The surface covered by the binder lay along one side of the bacterial copper chaperone CopZ. It comprised the N-terminal strand, the end of a neighbouring strand and the loop after it, part of a helix, and the C-terminus. Small aliphatic side chains and threonines made up much of this patch, with a few charged residues among them.

The target sequence was: MATVTLKVEGMSCNHCKEAVEGSLKKLPGVKSAVVDLDAKTATVTYEEGAVSVDQMKKAVEDQGYDVV

The starting binder was a nanobody of 125 residues: DVQLVESGGGLVQPGGSLRLSCAASGRSLSDRLVGWFRQAPGKAREFVVAIYREIILTDAVSLEGRFTISRDNAKNTVYLQINSLRPEDTAVYYCASRPADSLDYFMRPEEYDYWGQGTLVTVSS

This is the structural model for those sequences.
Amino acid sequence: MATVTLKVEGMSCNHCKEAVEGSLKKLPGVKSAVVDLDAKTATVTYEEGAVSVDQMKKAVEDQGYDVV
Amino acid sequence: DVQLVESGGGLVQPGGSLRLSCAASGRSLSDRLVGWFRQAPGKAREFVVAIYREIILTDAVSLEGRFTISRDNAKNTVYLQINSLRPEDTAVYYCASRPADSLDYFMRPEEYDYWGQGTLVTVSS
């Protein structure tokens, strides 16, 4: 079980938070995804080997936000 | 190529804090994944935390919030802030780096190609 915290630019509201969290939670092996709008972060807990950090970055970027 | 030197270890009392430094030479750390590992006497080397650019990577079951990683690219240095120190934190702390072509398996020591010599942290009662 691993946790990654991604820095995400462009999230400004609860709809943004819900969209990013939802897209991350759909990935195989993701146990939780929590966005902090104030910190501009997405914290993902996942099973190592079931999903990659690159897949998480793509999921966030597909929602229209930048991962730093 | 990359030479890593840890510093900042020492003897502290429970509840204290330390900041460890990992200074690199020969290559910039800005494009590498940098991790902290620790090894207590008689135990296997254990992953603590890692950083790549602004991405922070942790073990989900570890005690988060006590270990904070940061970097200063101008000084080519990565830091580990350890707060609320406990006797079980006593270990030699190692800084390591690896390529960041993929961030998979960042907790595995065998994925890291350069290691420092370690700095000892001792927490007494």
């Amino acid at each position: 079980m691993a946790t990654v915290t991604l820095k995400v630019e462009g999230m400004s509201c609860n709809h943004c938070k819900e969209a990013v969290e939802g897209s991350l939670k759909k990935l195989p092996g993701v146990k939780s995804a929590v966005v902090d709008l104030d910190a501009k972060t997405a914290t993902v807990t996942y099973e190592e080997g079931a999903v990659s950090v690159d897949q998480m970055k793509k999921a966030v970027e597909d929602q229209g936000y930048d991962v730093v | 190529d990359v030479q890593l030197v840890e510093s900042g270890g020492g003897l502290v009392q429970p509840g204290g804090s330390l900041r460890l430094s990992c200074a690199a030479s020969g290559r910039s750390l800005s494009d590498r994944l940098v991790g902290w590992f620790r090894q207590a006497p008689g135990k296997a080397r254990e992953f603590v935390v890692a950083i790549y650019r602004e991405i922070i990577l942790t073990d989900a079951v570890s005690l988060e919030g006590r270990f904070t990683i940061s970097r200063d690219n101008a000084k080519n240095t990565v830091y580990l802030q350890i707060n609320s120190l406990r006797p079980e934190d006593t270990a030699v702390y190692y800084c390591a780096s690896r390529p960041a072509d993929s961030l998979d398996y960042f907790m595995r020591p065998e994925e890291y190609d350069y290691w420092g010599q370690g700095t000892l942290v001792t927490v007494s009662s």

Residues are numbered sequentially along each chain, without an antibody numbering scheme. All structures were computed, and every judgement of binding came from a prediction about the interface, never from a measurement. A script chose the changes, and each variant was built on and compared with the best design up to that point, here called the baseline.

## Variant 1: Y105F/M107F

The double change Y105F/M107F, in the binder's CDR3, was predicted to weaken binding. It removed the hydroxyl of Tyr105 and replaced the flexible Met107 with a rigid ring. Neither the starting design nor the variant could be placed on CopZ with confidence, so contacts could not explain the loss.

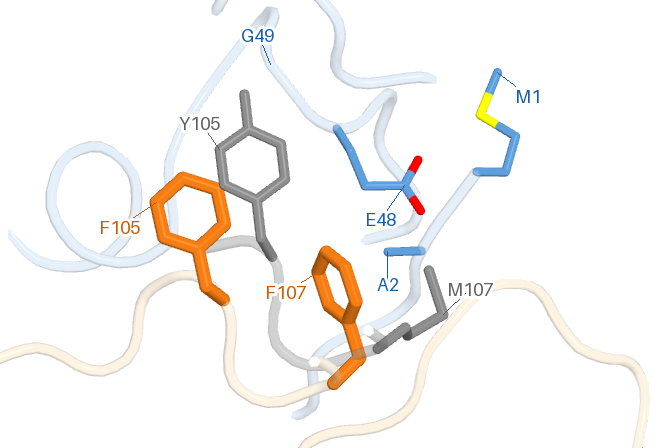
Y105F/M107F with target Met1, Ala2, Glu48 and Gly49, showing old side chains in gray, new ones in orange and target residues in blue. The close-ups each come from a single predicted structure, whose polar contacts are dashed; only those that persist from model to model count as bonds in the text.

## Variant 2: E111K

Reversing a CDR3 charge with E111K left predicted binding about the same. The new lysine made no consistent contact with the target, which may be why its charge mattered so little. The change was not kept.

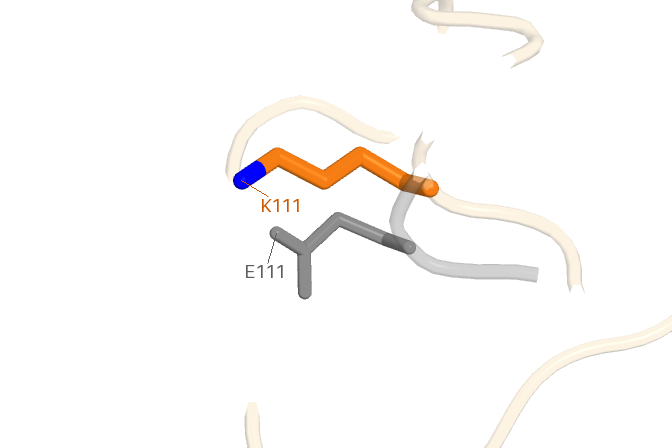
The E111K change, with no target residue near enough to be drawn.

## Variant 3: D104Y/F106N

D104Y/F106N came out behind in the prediction. CDR3 gained a ring in place of an acid at position 104 and lost one to a small amide at position 106. The binding mode remained uncertain, and the two effects could not be separated.

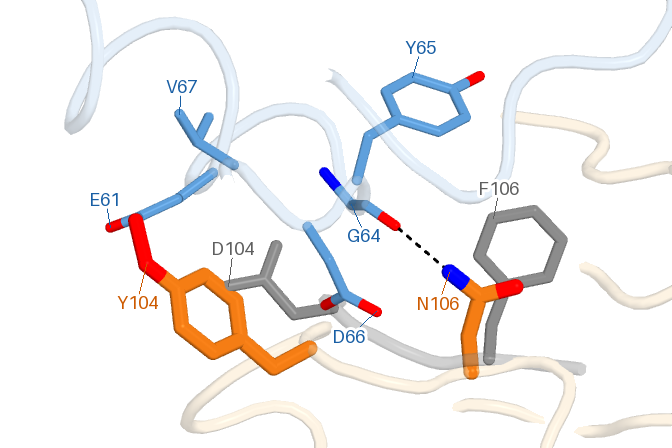
D104Y/F106N with target Glu61, Gly64, Tyr65, Asp66 and Val67, the old binder being superimposed on the new pose.

## Variant 4: L103V/F106Y

The predicted effect of L103V/F106Y was negative. Both CDR3 changes were conservative, one shortening an aliphatic side chain and the other adding a hydroxyl to a ring. Without a reliable model of the complex, the decline could not be traced to a contact.

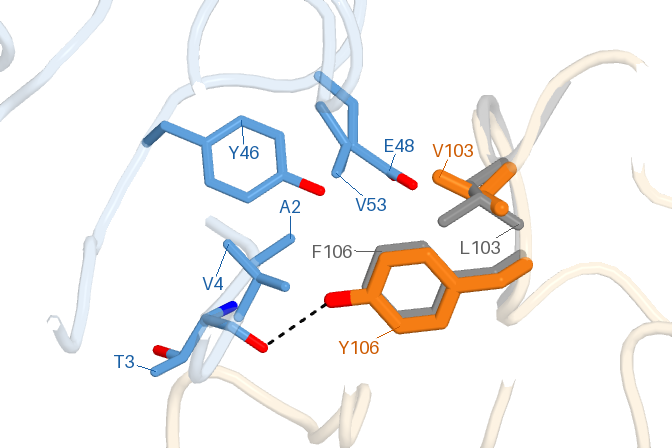
L103V/F106Y with target Ala2, Thr3, Val4, Tyr46, Glu48 and Val53.

## Variant 5: Y105S

Y105S came out roughly level with the baseline in the prediction. Serine preserved a hydroxyl but gave up the ring, which suggested that the ring contributed little while the binder had no settled position on the target.

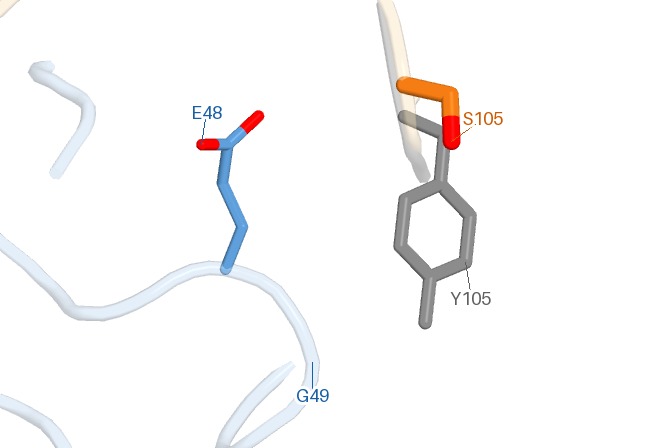
Y105S beside target Glu48 and Gly49.

## Variant 6: Y105R

With Y105R, predicted binding was essentially unchanged. A long, positively charged side chain did no more than serine to define how the nanobody sat on CopZ, and the starting design remained the baseline.

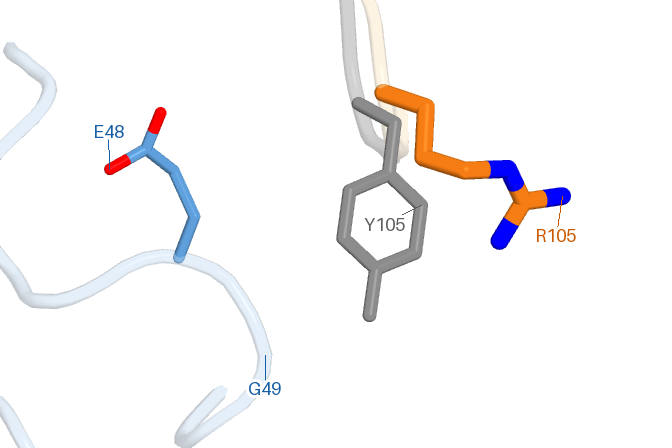
Y105R beside target Glu48 and Gly49.

## Variant 7: L103W

The L103W variant was a poorer predicted binder. Since valine at this CDR3 position had also been part of an unfavourable pair, leucine may have been close to the preferred size. That inference was weak, because none of these complexes was modelled reliably.

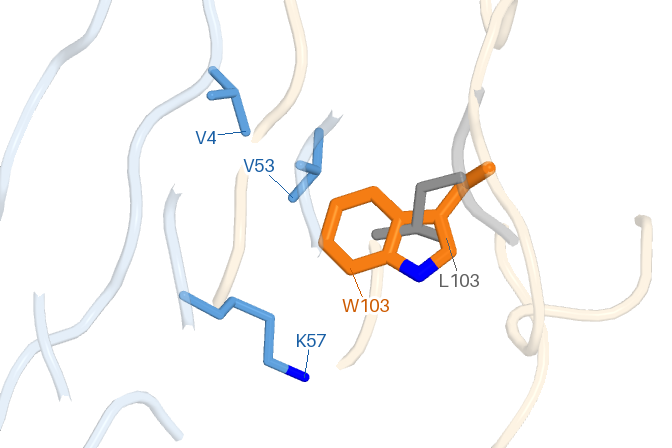
L103W with target Val4, Val53 and Lys57.

## Variant 8: L57F/F106I

L57F/F106I, which altered CDR2 and CDR3 together, was predicted to strengthen binding and became the baseline. Where the placement had been uncertain, definite contacts now appeared. Binder Phe57 rested against target Val4 and Val53, and the backbone of binder Ile106 formed a hydrogen bond to target Glu48.

The two valines, one on a strand and one on a helix, offered a nonpolar surface that plausibly suited a phenyl ring. Isoleucine may have helped by letting the CDR3 backbone approach the glutamate. This variant alone could not divide the credit between the two changes.

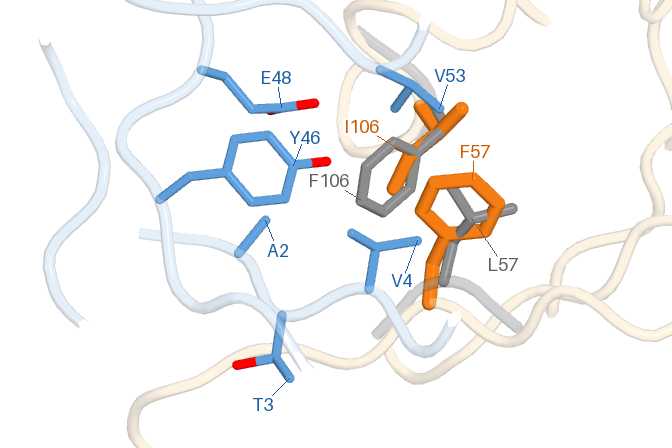
L57F/F106I with target Ala2, Thr3, Val4, Tyr46, Glu48 and Val53.

## Variant 9: I55T/D104L

I55T/D104L came out far behind in the prediction. In the baseline, Ile55 of CDR2 lay against target Leu6, whereas Asp104 of CDR3 only grazed target Glu48, Ser52 and Val53. The variant no longer had a dependable placement. A smaller, polar threonine could have undermined the hydrophobic contact with Leu6, although the leucine at binder position 104 might also have been responsible.

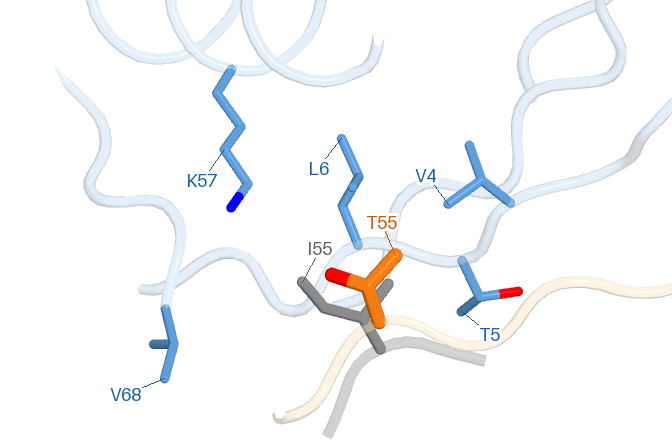
I55T with target Val4, Thr5, Leu6, Lys57 and Val68.

## Variant 10: T58E

The CDR2 change T58E gave a better predicted binder and was carried forward. Threonine and glutamate both formed a main-chain hydrogen bond with the backbone of target Thr3. Because that bond involved neither side chain and was present in both designs, the contacts did not explain the gain.

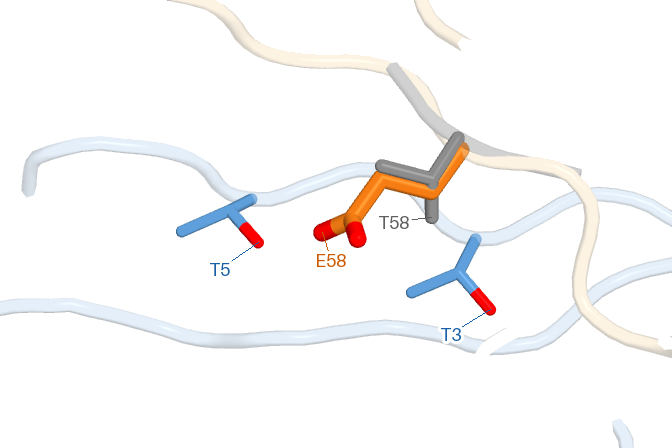
T58E beside target Thr3 and Thr5.

## Variant 11: F57Y/Y105N

For F57Y/Y105N, the predicted effect was strongly negative. Binder Phe57 had covered target Val4 and Val53, while binder Tyr105 had leaned on target Glu48 and Gly49 and hydrogen-bonded to Glu48 through its backbone. After the changes, the complex could not be modelled with confidence. A hydroxyl may have been costly to bury beside the valines, and asparagine may have been too small to replace the ring, but neither explanation was tested alone.

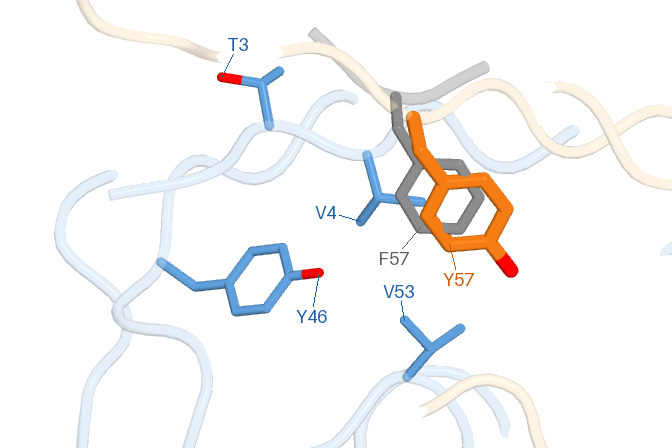
F57Y with target Thr3, Val4, Tyr46 and Val53.

## Variant 12: E54V

E54V came out ahead in the prediction and joined the baseline. The CDR2 glutamate had made only glancing contact with target Thr5, Lys7 and Val68, whereas valine packed against Val68. A compact nonpolar group probably suited this C-terminal valine better than an acid that had formed no salt bridge with the nearby lysine.

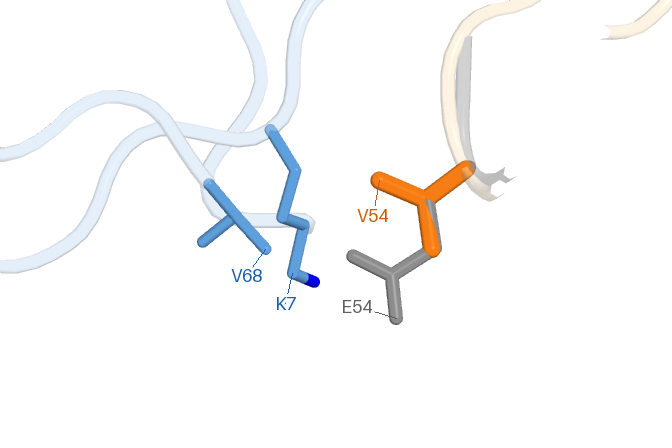
E54V beside target Lys7 and Val68.

## Variant 13: E58T/I106F

Restoring two starting residues with E58T/I106F was predicted to weaken binding greatly. Binder position 58 kept its backbone bond with target Thr3, but Phe106 lay against target Ala2 and lacked the bond that Ile106 had made to target Glu48. The disturbance extended further, as binder Phe57 lost its packing with target Val53, and binder Tyr105 with target Gly49. This pattern suggested a shift in how both loops were seated.

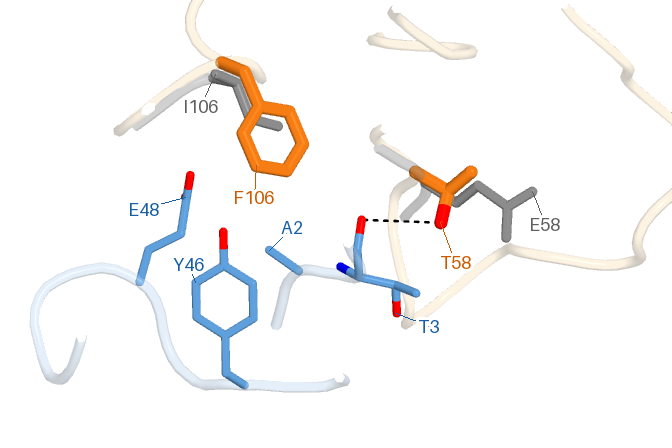
E58T/I106F with target Ala2, Thr3, Tyr46 and Glu48.

## Variant 14: I106F

On its own, I106F produced a poorer predicted binder. The backbone bond to target Glu48 again gave way to contact with target Ala2. Binder Phe57 parted from target Val53, and binder Tyr105 lost both its hydrogen bond to target Glu48 and its packing against target Gly49.

The bulkier ring therefore seemed to make its own contact at the expense of others, supporting a role for isoleucine in variant 8. The loss was smaller than with E58T/I106F, consistent with a separate benefit from binder Glu58.

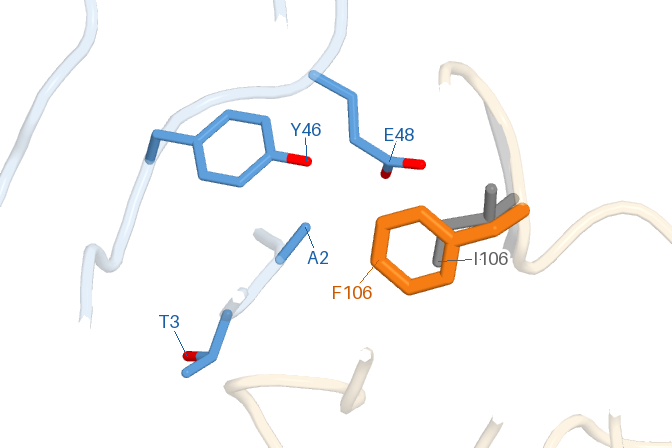
I106F with target Ala2, Thr3, Tyr46 and Glu48.

## Variant 15: I55Y/E58L

The CDR2 pair I55Y/E58L fell far behind the baseline in the prediction. Binder Tyr55 retained the contact with target Leu6, reached target Val67 and hydrogen-bonded to the backbone of target Val68. Binder Leu58 preserved the main-chain bond with target Thr3. These contacts did not account for the result. Removing the glutamate may have contributed, given the earlier comparisons with threonine, but a cost from the larger tyrosine could not be excluded.

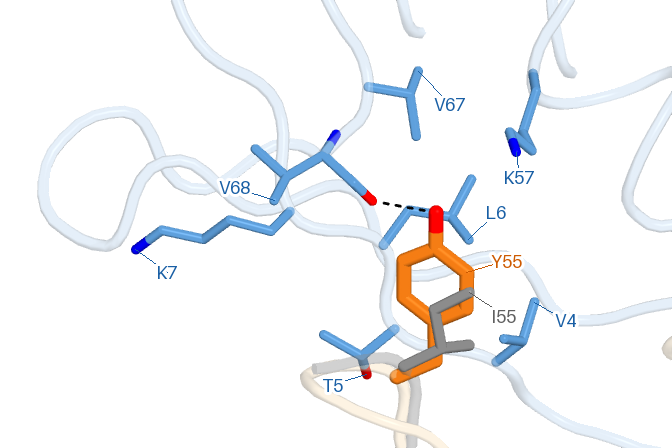
I55Y with target Val4, Thr5, Leu6, Lys7, Lys57, Val67 and Val68.

## Variant 16: Y105K

Y105K was a much poorer predicted binder. Lysine kept the backbone hydrogen bond to target Glu48 but formed no salt bridge with it, and the packing of the tyrosine against target Glu48 and Gly49 disappeared. Binder Asp104 also came close to Glu48, bringing like charges together.

Both the missing ring and this repulsion probably contributed. Serine and arginine had been tolerated here in the starting design, so the ring appeared to matter only once CDR3 had a defined position on the target.

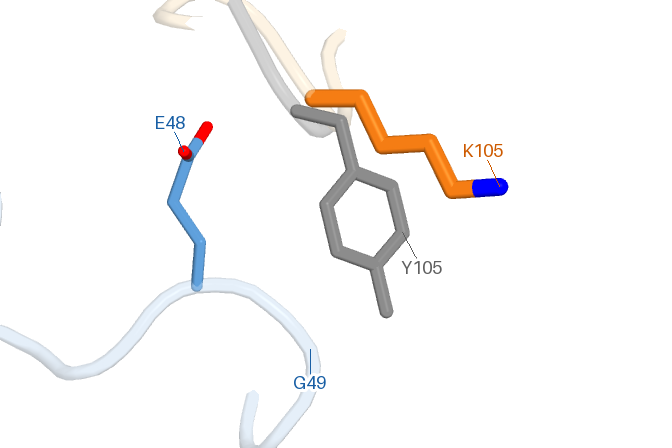
Y105K beside target Glu48 and Gly49.

## Variant 17: D59N

The predicted effect of D59N was positive, and the change was kept. Both aspartate and asparagine at this CDR2 position merely brushed target Met1, so the contacts offered no explanation. Removing a negative charge next to binder Glu58, against a target that is acidic overall, was one possible benefit.

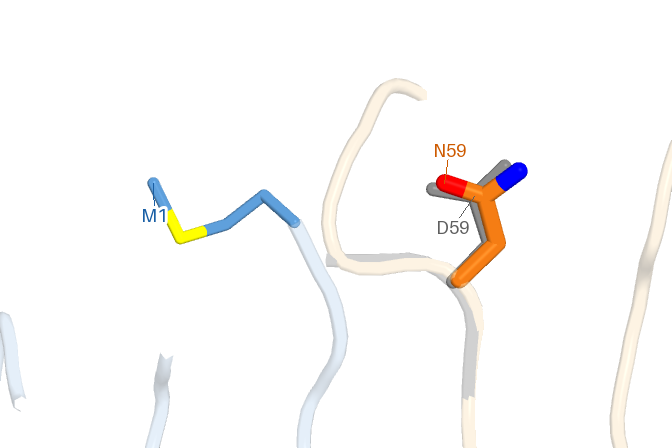
D59N beside target Met1.

## The resulting design and its interface

The best design carried E54V/L57F/T58E/D59N/F106I. It was a far better predicted binder than the starting nanobody, and its interface was modelled with confidence.

Its sequence was: DVQLVESGGGLVQPGGSLRLSCAASGRSLSDRLVGWFRQAPGKAREFVVAIYRVIIFENAVSLEGRFTISRDNAKNTVYLQINSLRPEDTAVYYCASRPADSLDYIMRPEEYDYWGQGTLVTVSS

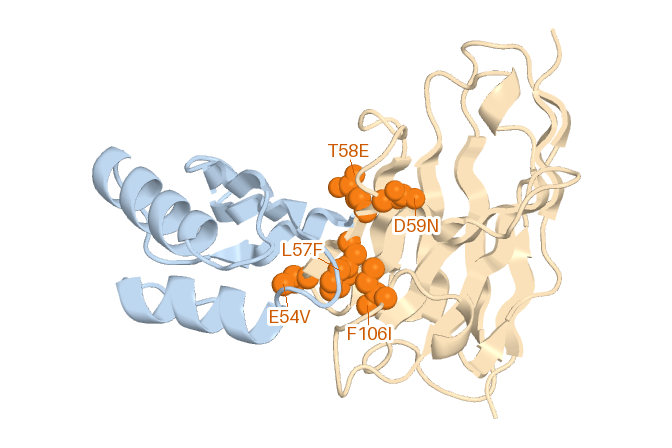
The whole final complex, with the target in pale blue, the binder in pale orange and the side chains that differ from the start as orange spheres.

The predictions favoured a binder that ran alongside the N-terminal strand of CopZ. Binder Ile56, Glu58 and the framework residue Ala60 paired backbone to backbone with target Thr5, Thr3 and Met1, respectively. Nonpolar side chains flanked this pairing, with binder Val54 on target Val68, binder Ile55 on target Leu6, and binder Phe57 on target Val4 and Val53. Glutamate was preferred at binder position 58 and neutral asparagine at 59, although no contact showed why.

CDR3 supplied the other part of the interface. The backbones of binder Tyr105, Ile106 and Met107 all hydrogen-bonded to target Glu48, while binder Leu103 met target Val53 and the methionine lay across target Met1, Ala2 and Glu48. In this arrangement, the predictions favoured tyrosine over lysine at binder position 105 and isoleucine over the bulkier phenylalanine at 106. They also argued against threonine or tyrosine at 55 and tyrosine at 57, though only through paired changes. Overall, they favoured aliphatic side chains at binder positions 54, 55, 103 and 106 and aromatic rings at 57 and 105, with no added bulk that would draw the CDR3 backbone away from target Glu48.